Client: My starting design is a nanobody: EVQLVESGGGLVQPGRSLTLSCAASGFTVRFRSMGWYRQAPGKQRELVAAIVAEGTEYADSVKGRFTISRDNAKNSIYLQMNSLRPEDTALYYCALFYPGGRDFIEENVDYWGQGTQVTVSS

The target is a DUF1018 domain-containing protein from Fusobacterium: MEKIKNGQIKYIHILKNKLNLKDEDYRNLLESKFNKKTSKDLSSKQAEILIKILERLIDNYATEKQKNKLNSLYRKVYKEKDKKEFIEEYLGKGKTENNMNIQECSKLIYILEEIVEWQEKKFGGNNE

Folding the sequences together gives this model.
């Protein structure tokens, strides 16, 4: 088995940063899946497997379409443009636009859509 | 743990003013939908005012007299009640709505405060 290649190390770091994995979670993944303490100890084949695991995790991240919709709705509702505190209120400390998953982003979109619908109902003069 | 603590109720003469406060803990008021409800003896609890993002909503009976506001630094909401009338007499409750609720109806309230009594009597 060949040792991990430099290109694989570099790509794994890119994927890890995109996932915003804490060091302890990353080490637990390496230990549980490969019985290794660092990615530098992986074979090239093990690194391919790790890359596929990380890519699958990233596929669960919010899409660019979702993030664009989130931004558009947020700006309809709030004057301030920084949504960090909004995201943390609903998703918890440490959650960001870049590490939220599809379901979490859908939750925020839903919340903002409900507020926008209230704003439109009030403006539209619903005479029920 | 979410807690809502109302204060500022009391006995006042008609035409006077009163400010109710609701101190929140366990969440940040800045991004949450909240409101004031009231229940007069023998009546159903009704919405008085709601604060939703950057906007507000009022019951017709209090519009122009009452103002809901938010102070993010104190993690509190307020109800400024001006030109009080005997029919404003009620137990006033602070409410936190569910995040996904569309309408600000009682069924969409997640947490209630204990209530603070307002009595308007000549």
């Amino acid at each position: 088995m060949e040792k991990i290649k430099n290109g694989q190390i570099k790509y794994i770091h890119i994927l890890k940063n995109k996932l915003n994995l804490k060091d302890e979670d990353y080490r637990n993944l390496l230990e549980s899946k490969f019985n290794k303490k660092t990615s530098k100890d992986l074979s090239s084949k093990q690194a391919e497997i790790l890359i596929k695991i990380l890519e699958r995790l990233i596929d669960n991240y919010a899409t660019e379409k979702q993030k664009n919709k989130l931004n558009s709705l947020y700006r309809k509702v709030y004057k301030e443009k920084d949504k960090k505190e909004f995201i943390e209120e609903y998703l918890g400390k440490g959650k960001t636009e870049n590490n939220m998953n599809i379901q979490e982003c859908s939750k925020l979109i839903y919340i903002l859509e409900e507020i926008v619908e209230w704003q439109e109902k009030k403006f539209g003069g619903n005479n029920e | 743990e979410v807690q809502l603590v109302e204060s500022g109720g009391g006995l006042v003469q008609p035409g006077r003013s009163l400010t109710l406060s609701c101190a929140a803990s366990g969440f940040t008021v800045r991004f949450r939908s909240m409101g004031w409800y009231r229940q007069a003896p023998g009546k159903q609890r009704e919405l008085v005012a709601a604060i939703v993002a950057e906007g507000t909503e009022y019951a017709d009976s209090v519009k122009g007299r009452f103002t809901i506001s938010r102070d993010n630094a104190k993690n509190s909401i307020y109800l400024q009640m001006n030109s009080l009338r005997p029919e404003d007499t009620a137990l006033y409750y602070c409410a936190l709505f569910y995040p996904g609720g569309r309408d600000f109806i009682e069924e969409n309230v997640d947490y209630w405060g204990q209530g603070t009594q307002v009595t308007v009597s000549s």

How do they fit together?

Consultant: All structures and binding effects here are computed, not observed. Numbering runs sequentially along each chain. The site is mostly helical. In CDR1, R30 and R32 form salt bridges with target glutamates, while F31 rests against target Y78, E85 and F86. CDR2's V52 and E57 and CDR3's F104 gather around target W118, and CDR3's P99 lies against target Y90 and I111.

Client: Binder R30 pairs with target E80 and E85, beside F31's aromatic contacts. Does R30K+F31Q hold on more tightly?

Consultant: Seemingly not; its predicted grip loosens greatly. No reliable binding arrangement emerges. Trading an aromatic ring for a polar amide may be responsible, but the edits come together.

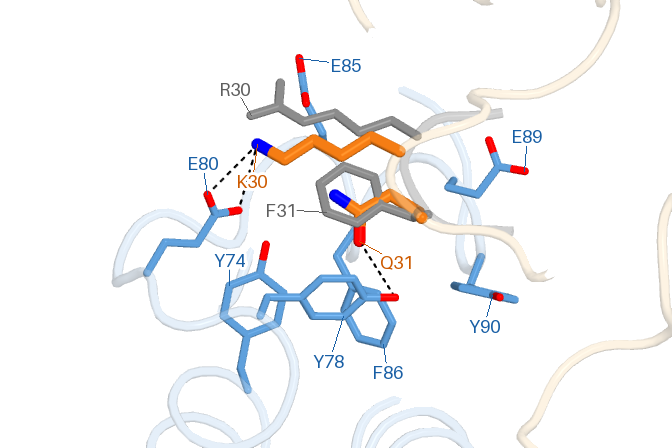
R30K+F31Q near target Y78, E80, E85 and F86, with old side chains gray, new ones orange and target residues blue. Throughout, dashed lines are the polar contacts of just the one model drawn; a bond that most other predictions lack is treated as absent in the text.

Client: Binder F27 grazes target E89, and binder E54 grazes target V77, Y78 and K79. Where does F27H+E54I stand?

Consultant: Behind the starting design in predicted binding. H27 still grazes E89, I54 brushes target V77 and Q119, and binder R30 gains contact with target D82. These contacts don't explain the decline.

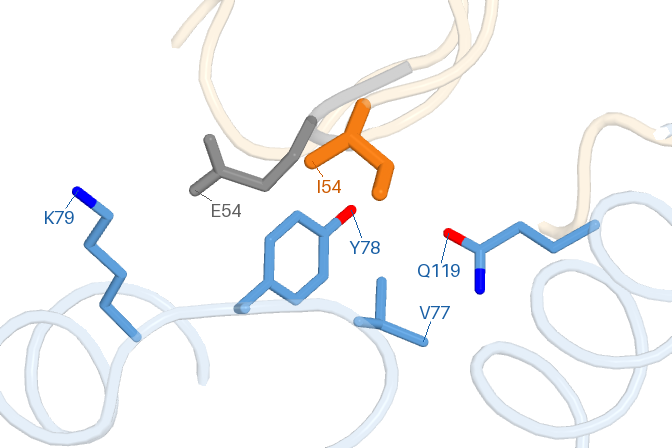
E54I near target V77, Y78, K79 and Q119.

Client: Binder R102 forms salt bridges with target E114 and E117, as R30 does with E80 and E85. Might R30K+R102V bind more poorly?

Consultant: No; it is expected to bind better and becomes the current lead. K30 keeps its bridges, V102 nestles against target E114, I115 and W118, and binder E57 gains a bridge to target K122. Valine plausibly suits that partly hydrophobic surface, though neither edit is isolated here.

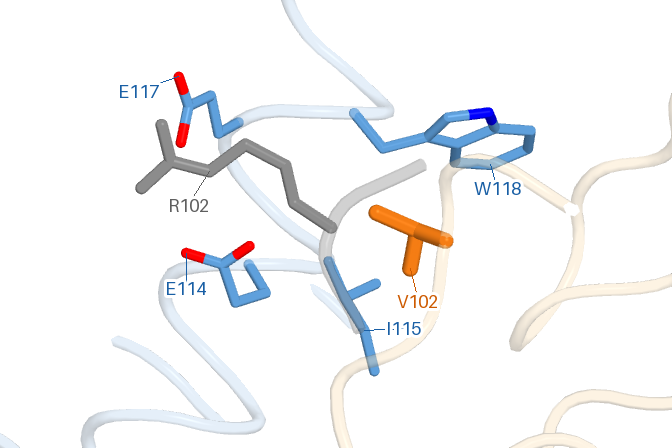
R102V near target E114, I115, E117 and W118.

Client: Besides that bridge, binder E57 leans on and hydrogen-bonds to target W118. Is E57V stronger, weaker or unchanged?

Consultant: Weaker, as modelled. V57 only skims target K122. Valine's side chain offers neither charge nor hydrogen bonding, which probably explains the loss.

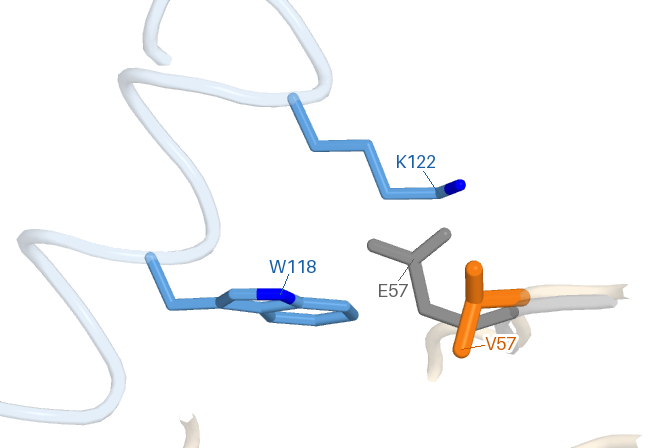
E57V near target W118 and K122.

Client: Binder T28 hydrogen-bonds to target E89 through backbone and side chain, and V102 meets target E114, I115 and W118. What is your verdict on T28S+V102A?

Consultant: Unfavourable; predicted binding falls. S28 keeps only the backbone bond, and A102 reaches only W118. Either loss could matter.

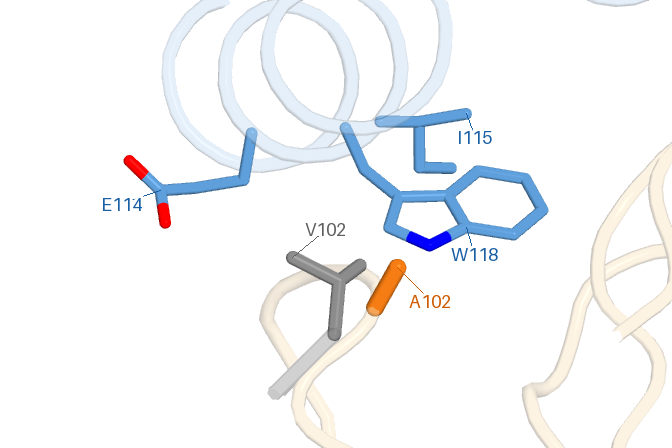
V102A near target E114, I115 and W118.

Client: Binder F27 has only glancing contact with target E89. Does F27Y tighten the hold?

Consultant: Apparently not; the modelled grip loosens. Y27 touches E89 just as lightly, so the contacts leave the added hydroxyl's cost unexplained.

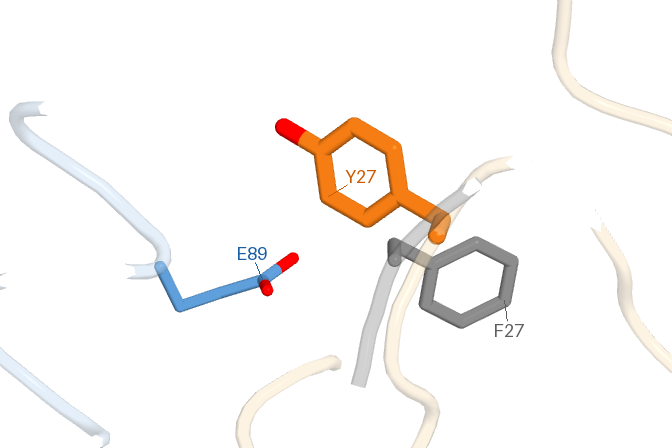
F27Y near target E89.

Client: Binder T56 makes a backbone hydrogen bond to target K122. Where does T56F stand?

Consultant: About level with the current lead in computed binding, so T56 stays. The bond survives, presumably because it needs no particular side chain. Binder F31 loses contact with target E89, and binder E57 its bond to target W118, without evident net cost.

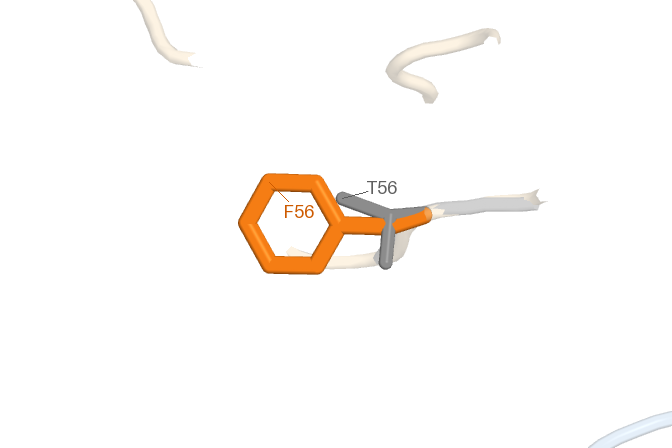
T56F, with no target residue close enough to draw.

Client: Binder G101 has no consistent target contact. Might G101K bind more poorly?

Consultant: No; better binding is predicted, and the edit joins the current lead. K101 just brushes target Y110, while binder V102 loses contact with target E114. Lysine might complement the acidic surroundings or restrain the loop, but the contacts establish neither.

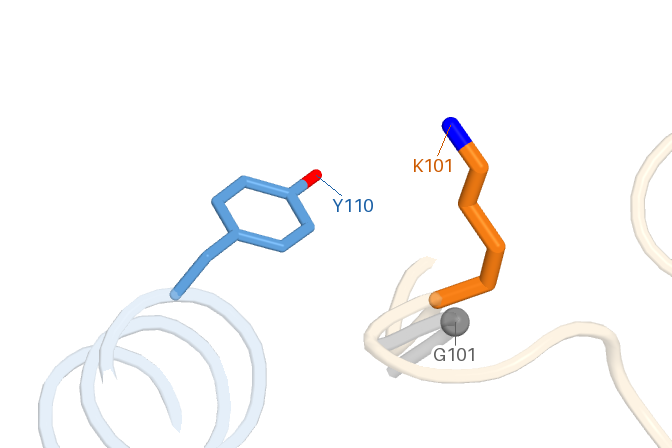
G101K near target Y110.

Client: Binder F31 now sits among target Y74, Y78, E85, F86 and E89, and binder V52 against target I115 and W118. How would you sort F31L+V52T: stronger, weaker or unchanged?

Consultant: Much weaker, by prediction. The binder has no dependable placement. Removing a ring and adding a hydroxyl may disrupt hydrophobic contacts in both loops.

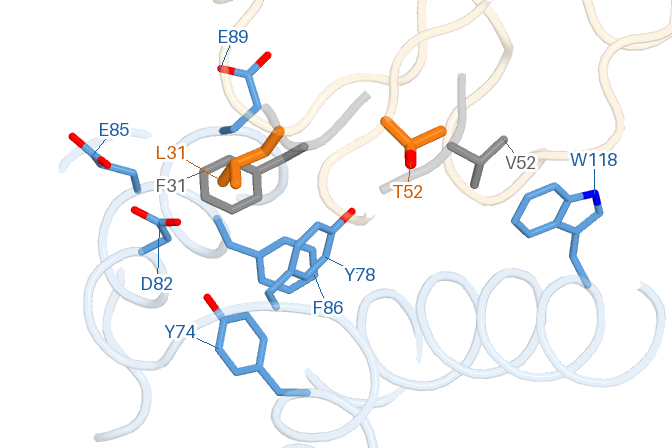
F31L+V52T near target Y74, Y78, F86 and W118.

Client: And your verdict on V52Y, replacing that same valine against target I115 and W118?

Consultant: Strongly unfavourable; computed binding drops sharply. Y52 keeps those neighbours and adds target Q119, but binder R32 stops resting against target E89. The bulky ring probably shifts the binder's seating, so extra contact need not mean a better fit.

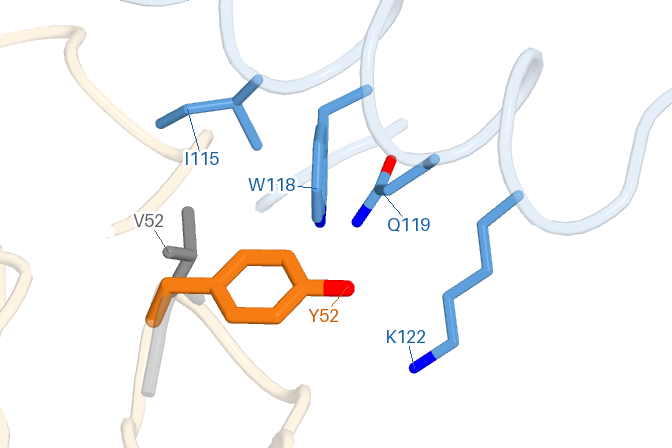
V52Y near target I115, W118, Q119 and K122.

Client: Binder K30 now bridges only to target E80, and binder A53 touches target Y78. Does K30A+A53T hold more tightly?

Consultant: Seemingly not; its predicted grip is far looser. A30 loses the bridge and merely grazes Y78. T53 meets target V77 and Y78 and hydrogen-bonds to Q119. Binder E57 gains packing against target W118, while V102 loses target I115. Lost charge pairing, crowding at 53, or both could be responsible.

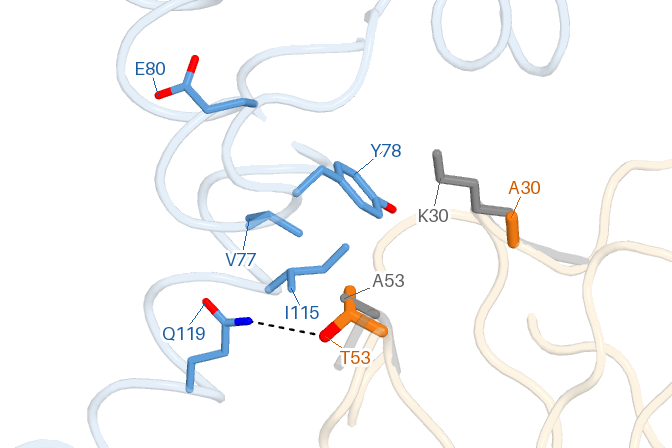
K30A+A53T near target V77, Y78, E80 and Q119.

Client: Where does K30R stand, restoring arginine opposite target E80?

Consultant: Roughly level with the current lead in predicted binding, so K30 stays. R30 bridges to target E80 and E85. Either positive residue seems to serve, suggesting that R102V drives the earlier gain.

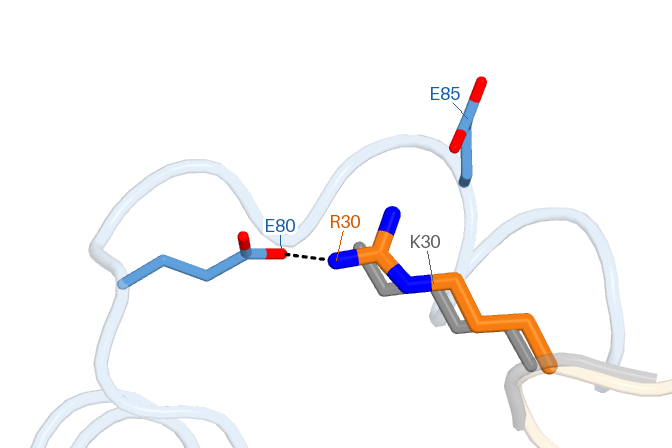
K30R near target E80 and E85.

Client: Binder V102 currently lies against target I115 and W118. Might V102A alone bind more poorly?

Consultant: Yes, poorer binding is expected. A102 retains W118 but loses I115. Alanine is probably too small to fill the space that valine's branches occupy.

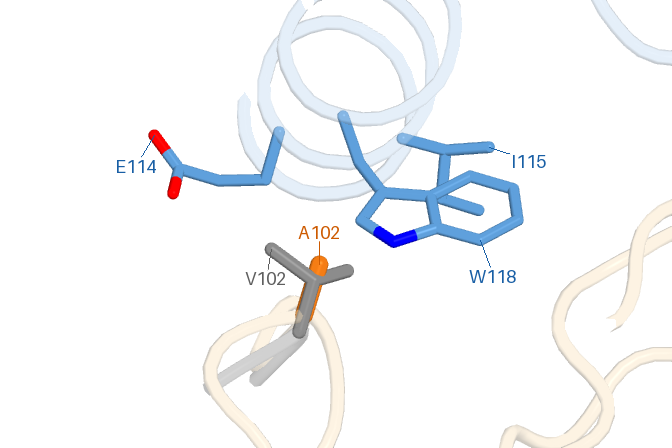
V102A near target E114, I115 and W118.

Client: Binder Y98 makes no lasting contact with the target. Is Y98R stronger, weaker or unchanged?

Consultant: Essentially unchanged, as modelled, and Y98 stays. R98 finds no stable partner either, which may be why such different chemistry is tolerated.

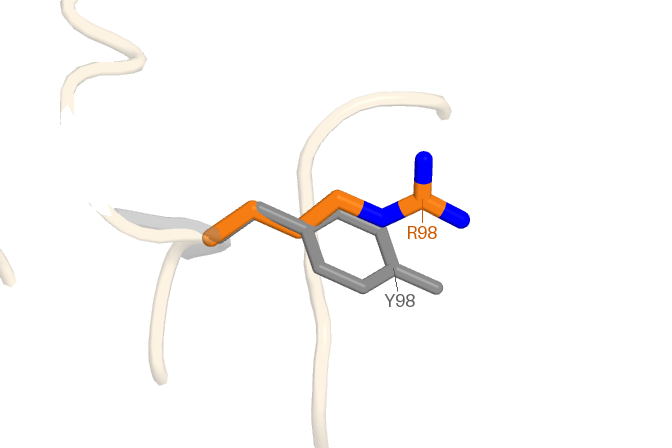
Y98R, with no target residue close enough to draw.

Client: Binder S33 also lacks a regular target contact. What is your verdict on S33A?

Consultant: Favourable; predicted binding rises, making this design the current lead. A33 has no regular contact either, while binder V102 trades target I115 for E114. Removing the hydroxyl might help the loops settle, but the contacts don't show why.

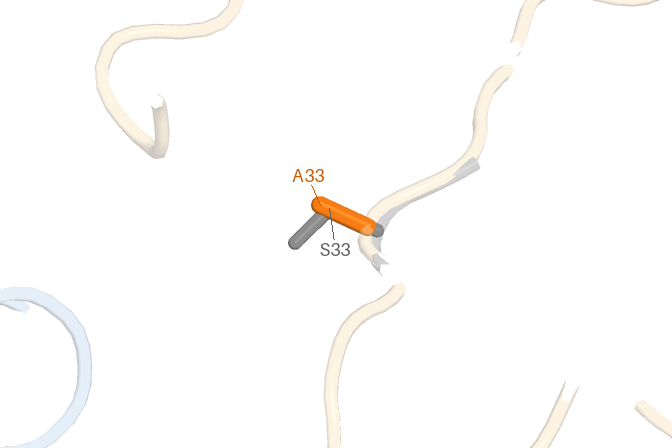
S33A, with no target residue close enough to draw.

Client: Binder G100 skims target Y110, I111 and E114, and binder F104 leans on target W118. Does G100S+F104N hold more tightly?

Consultant: Seemingly not; the computed grip loosens. S100 settles against Y110, but N104 has no steady partner, and binder P99 loses target I111. Reduced hydrophobic packing is a plausible cause, though the edits can't be separated.

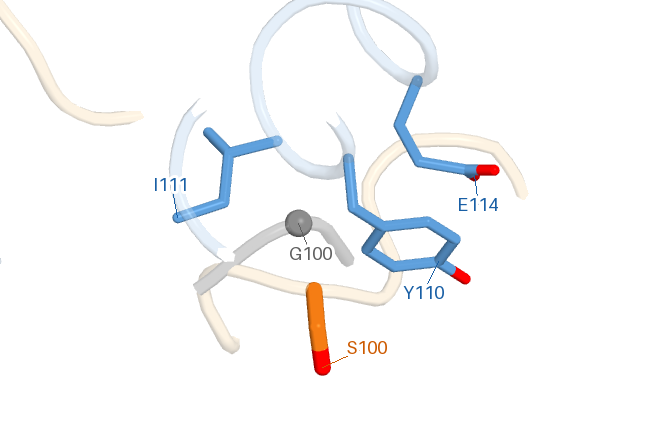
G100S near target Y110, I111 and E114.

Client: Binder F31 contacts target Y74, Y78, E85, F86 and E89, with a backbone hydrogen bond to Y90. Where does F31L alone stand?

Consultant: Behind the current lead in predicted binding. L31 keeps most contacts and adds a backbone bond to Y78, but loses Y74. Leucine seems only a partial substitute for a ring among these aromatic residues.

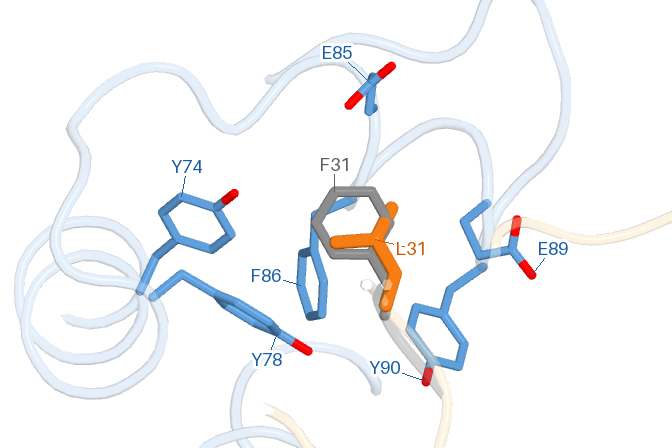
F31L near target Y74, Y78, F86 and Y90.

Client: Binder E57 hydrogen-bonds to target W118. Might E57D bind more poorly?

Consultant: No; similar binding is expected, and E57 stays. D57 gives up that bond but lies against target K122 and forms a salt bridge with it. Either acid apparently finds a polar partner where valine cannot.

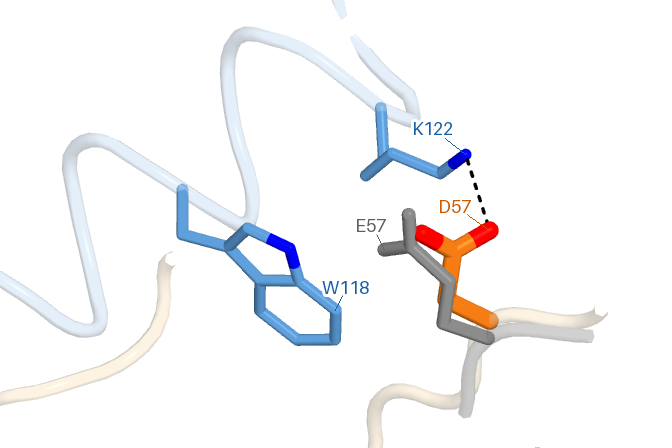
E57D near target W118 and K122.

Client: Which design comes out best overall?

Consultant: The one carrying R30K+S33A+G101K+R102V. It is predicted to bind far better than the start, with a confidently modelled interface.

Its sequence is: EVQLVESGGGLVQPGRSLTLSCAASGFTVKFRAMGWYRQAPGKQRELVAAIVAEGTEYADSVKGRFTISRDNAKNSIYLQMNSLRPEDTALYYCALFYPGKVDFIEENVDYWGQGTQVTVSS

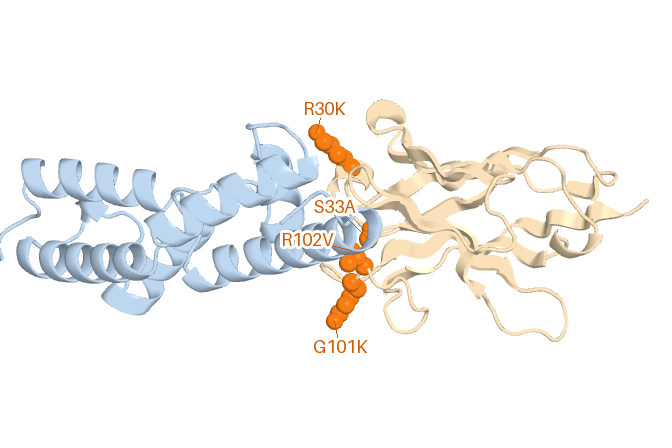
The final complex, with the target pale blue, the binder pale orange and the side chains changed from the start as orange spheres.

Client: What does this target want from a binder?

Consultant: The predictions favour hydrophobic anchors flanked by polar partners. In CDR1, that means phenylalanine at 31 against target Y74, Y78 and F86, with lysine or arginine at 30 facing target E80. Binder T28 and R32 engage target E89, and binder P99 meets target Y90 and I111, though their individual importance is untested.

Around target W118, they favour compact valines at binder positions 52 and 102 and an acid at 57. The best design also retains A53 and F104, whose replacements appear only in paired edits. Lysine at 101 and alanine at 33 improve predicted binding with little or no direct contact, while 56 and 98 tolerate the substitutions tried.

They argue against tyrosine at binder positions 52 or 27, removing the ring at 31, shrinking 102 to alanine, and replacing the acid at 57 with valine.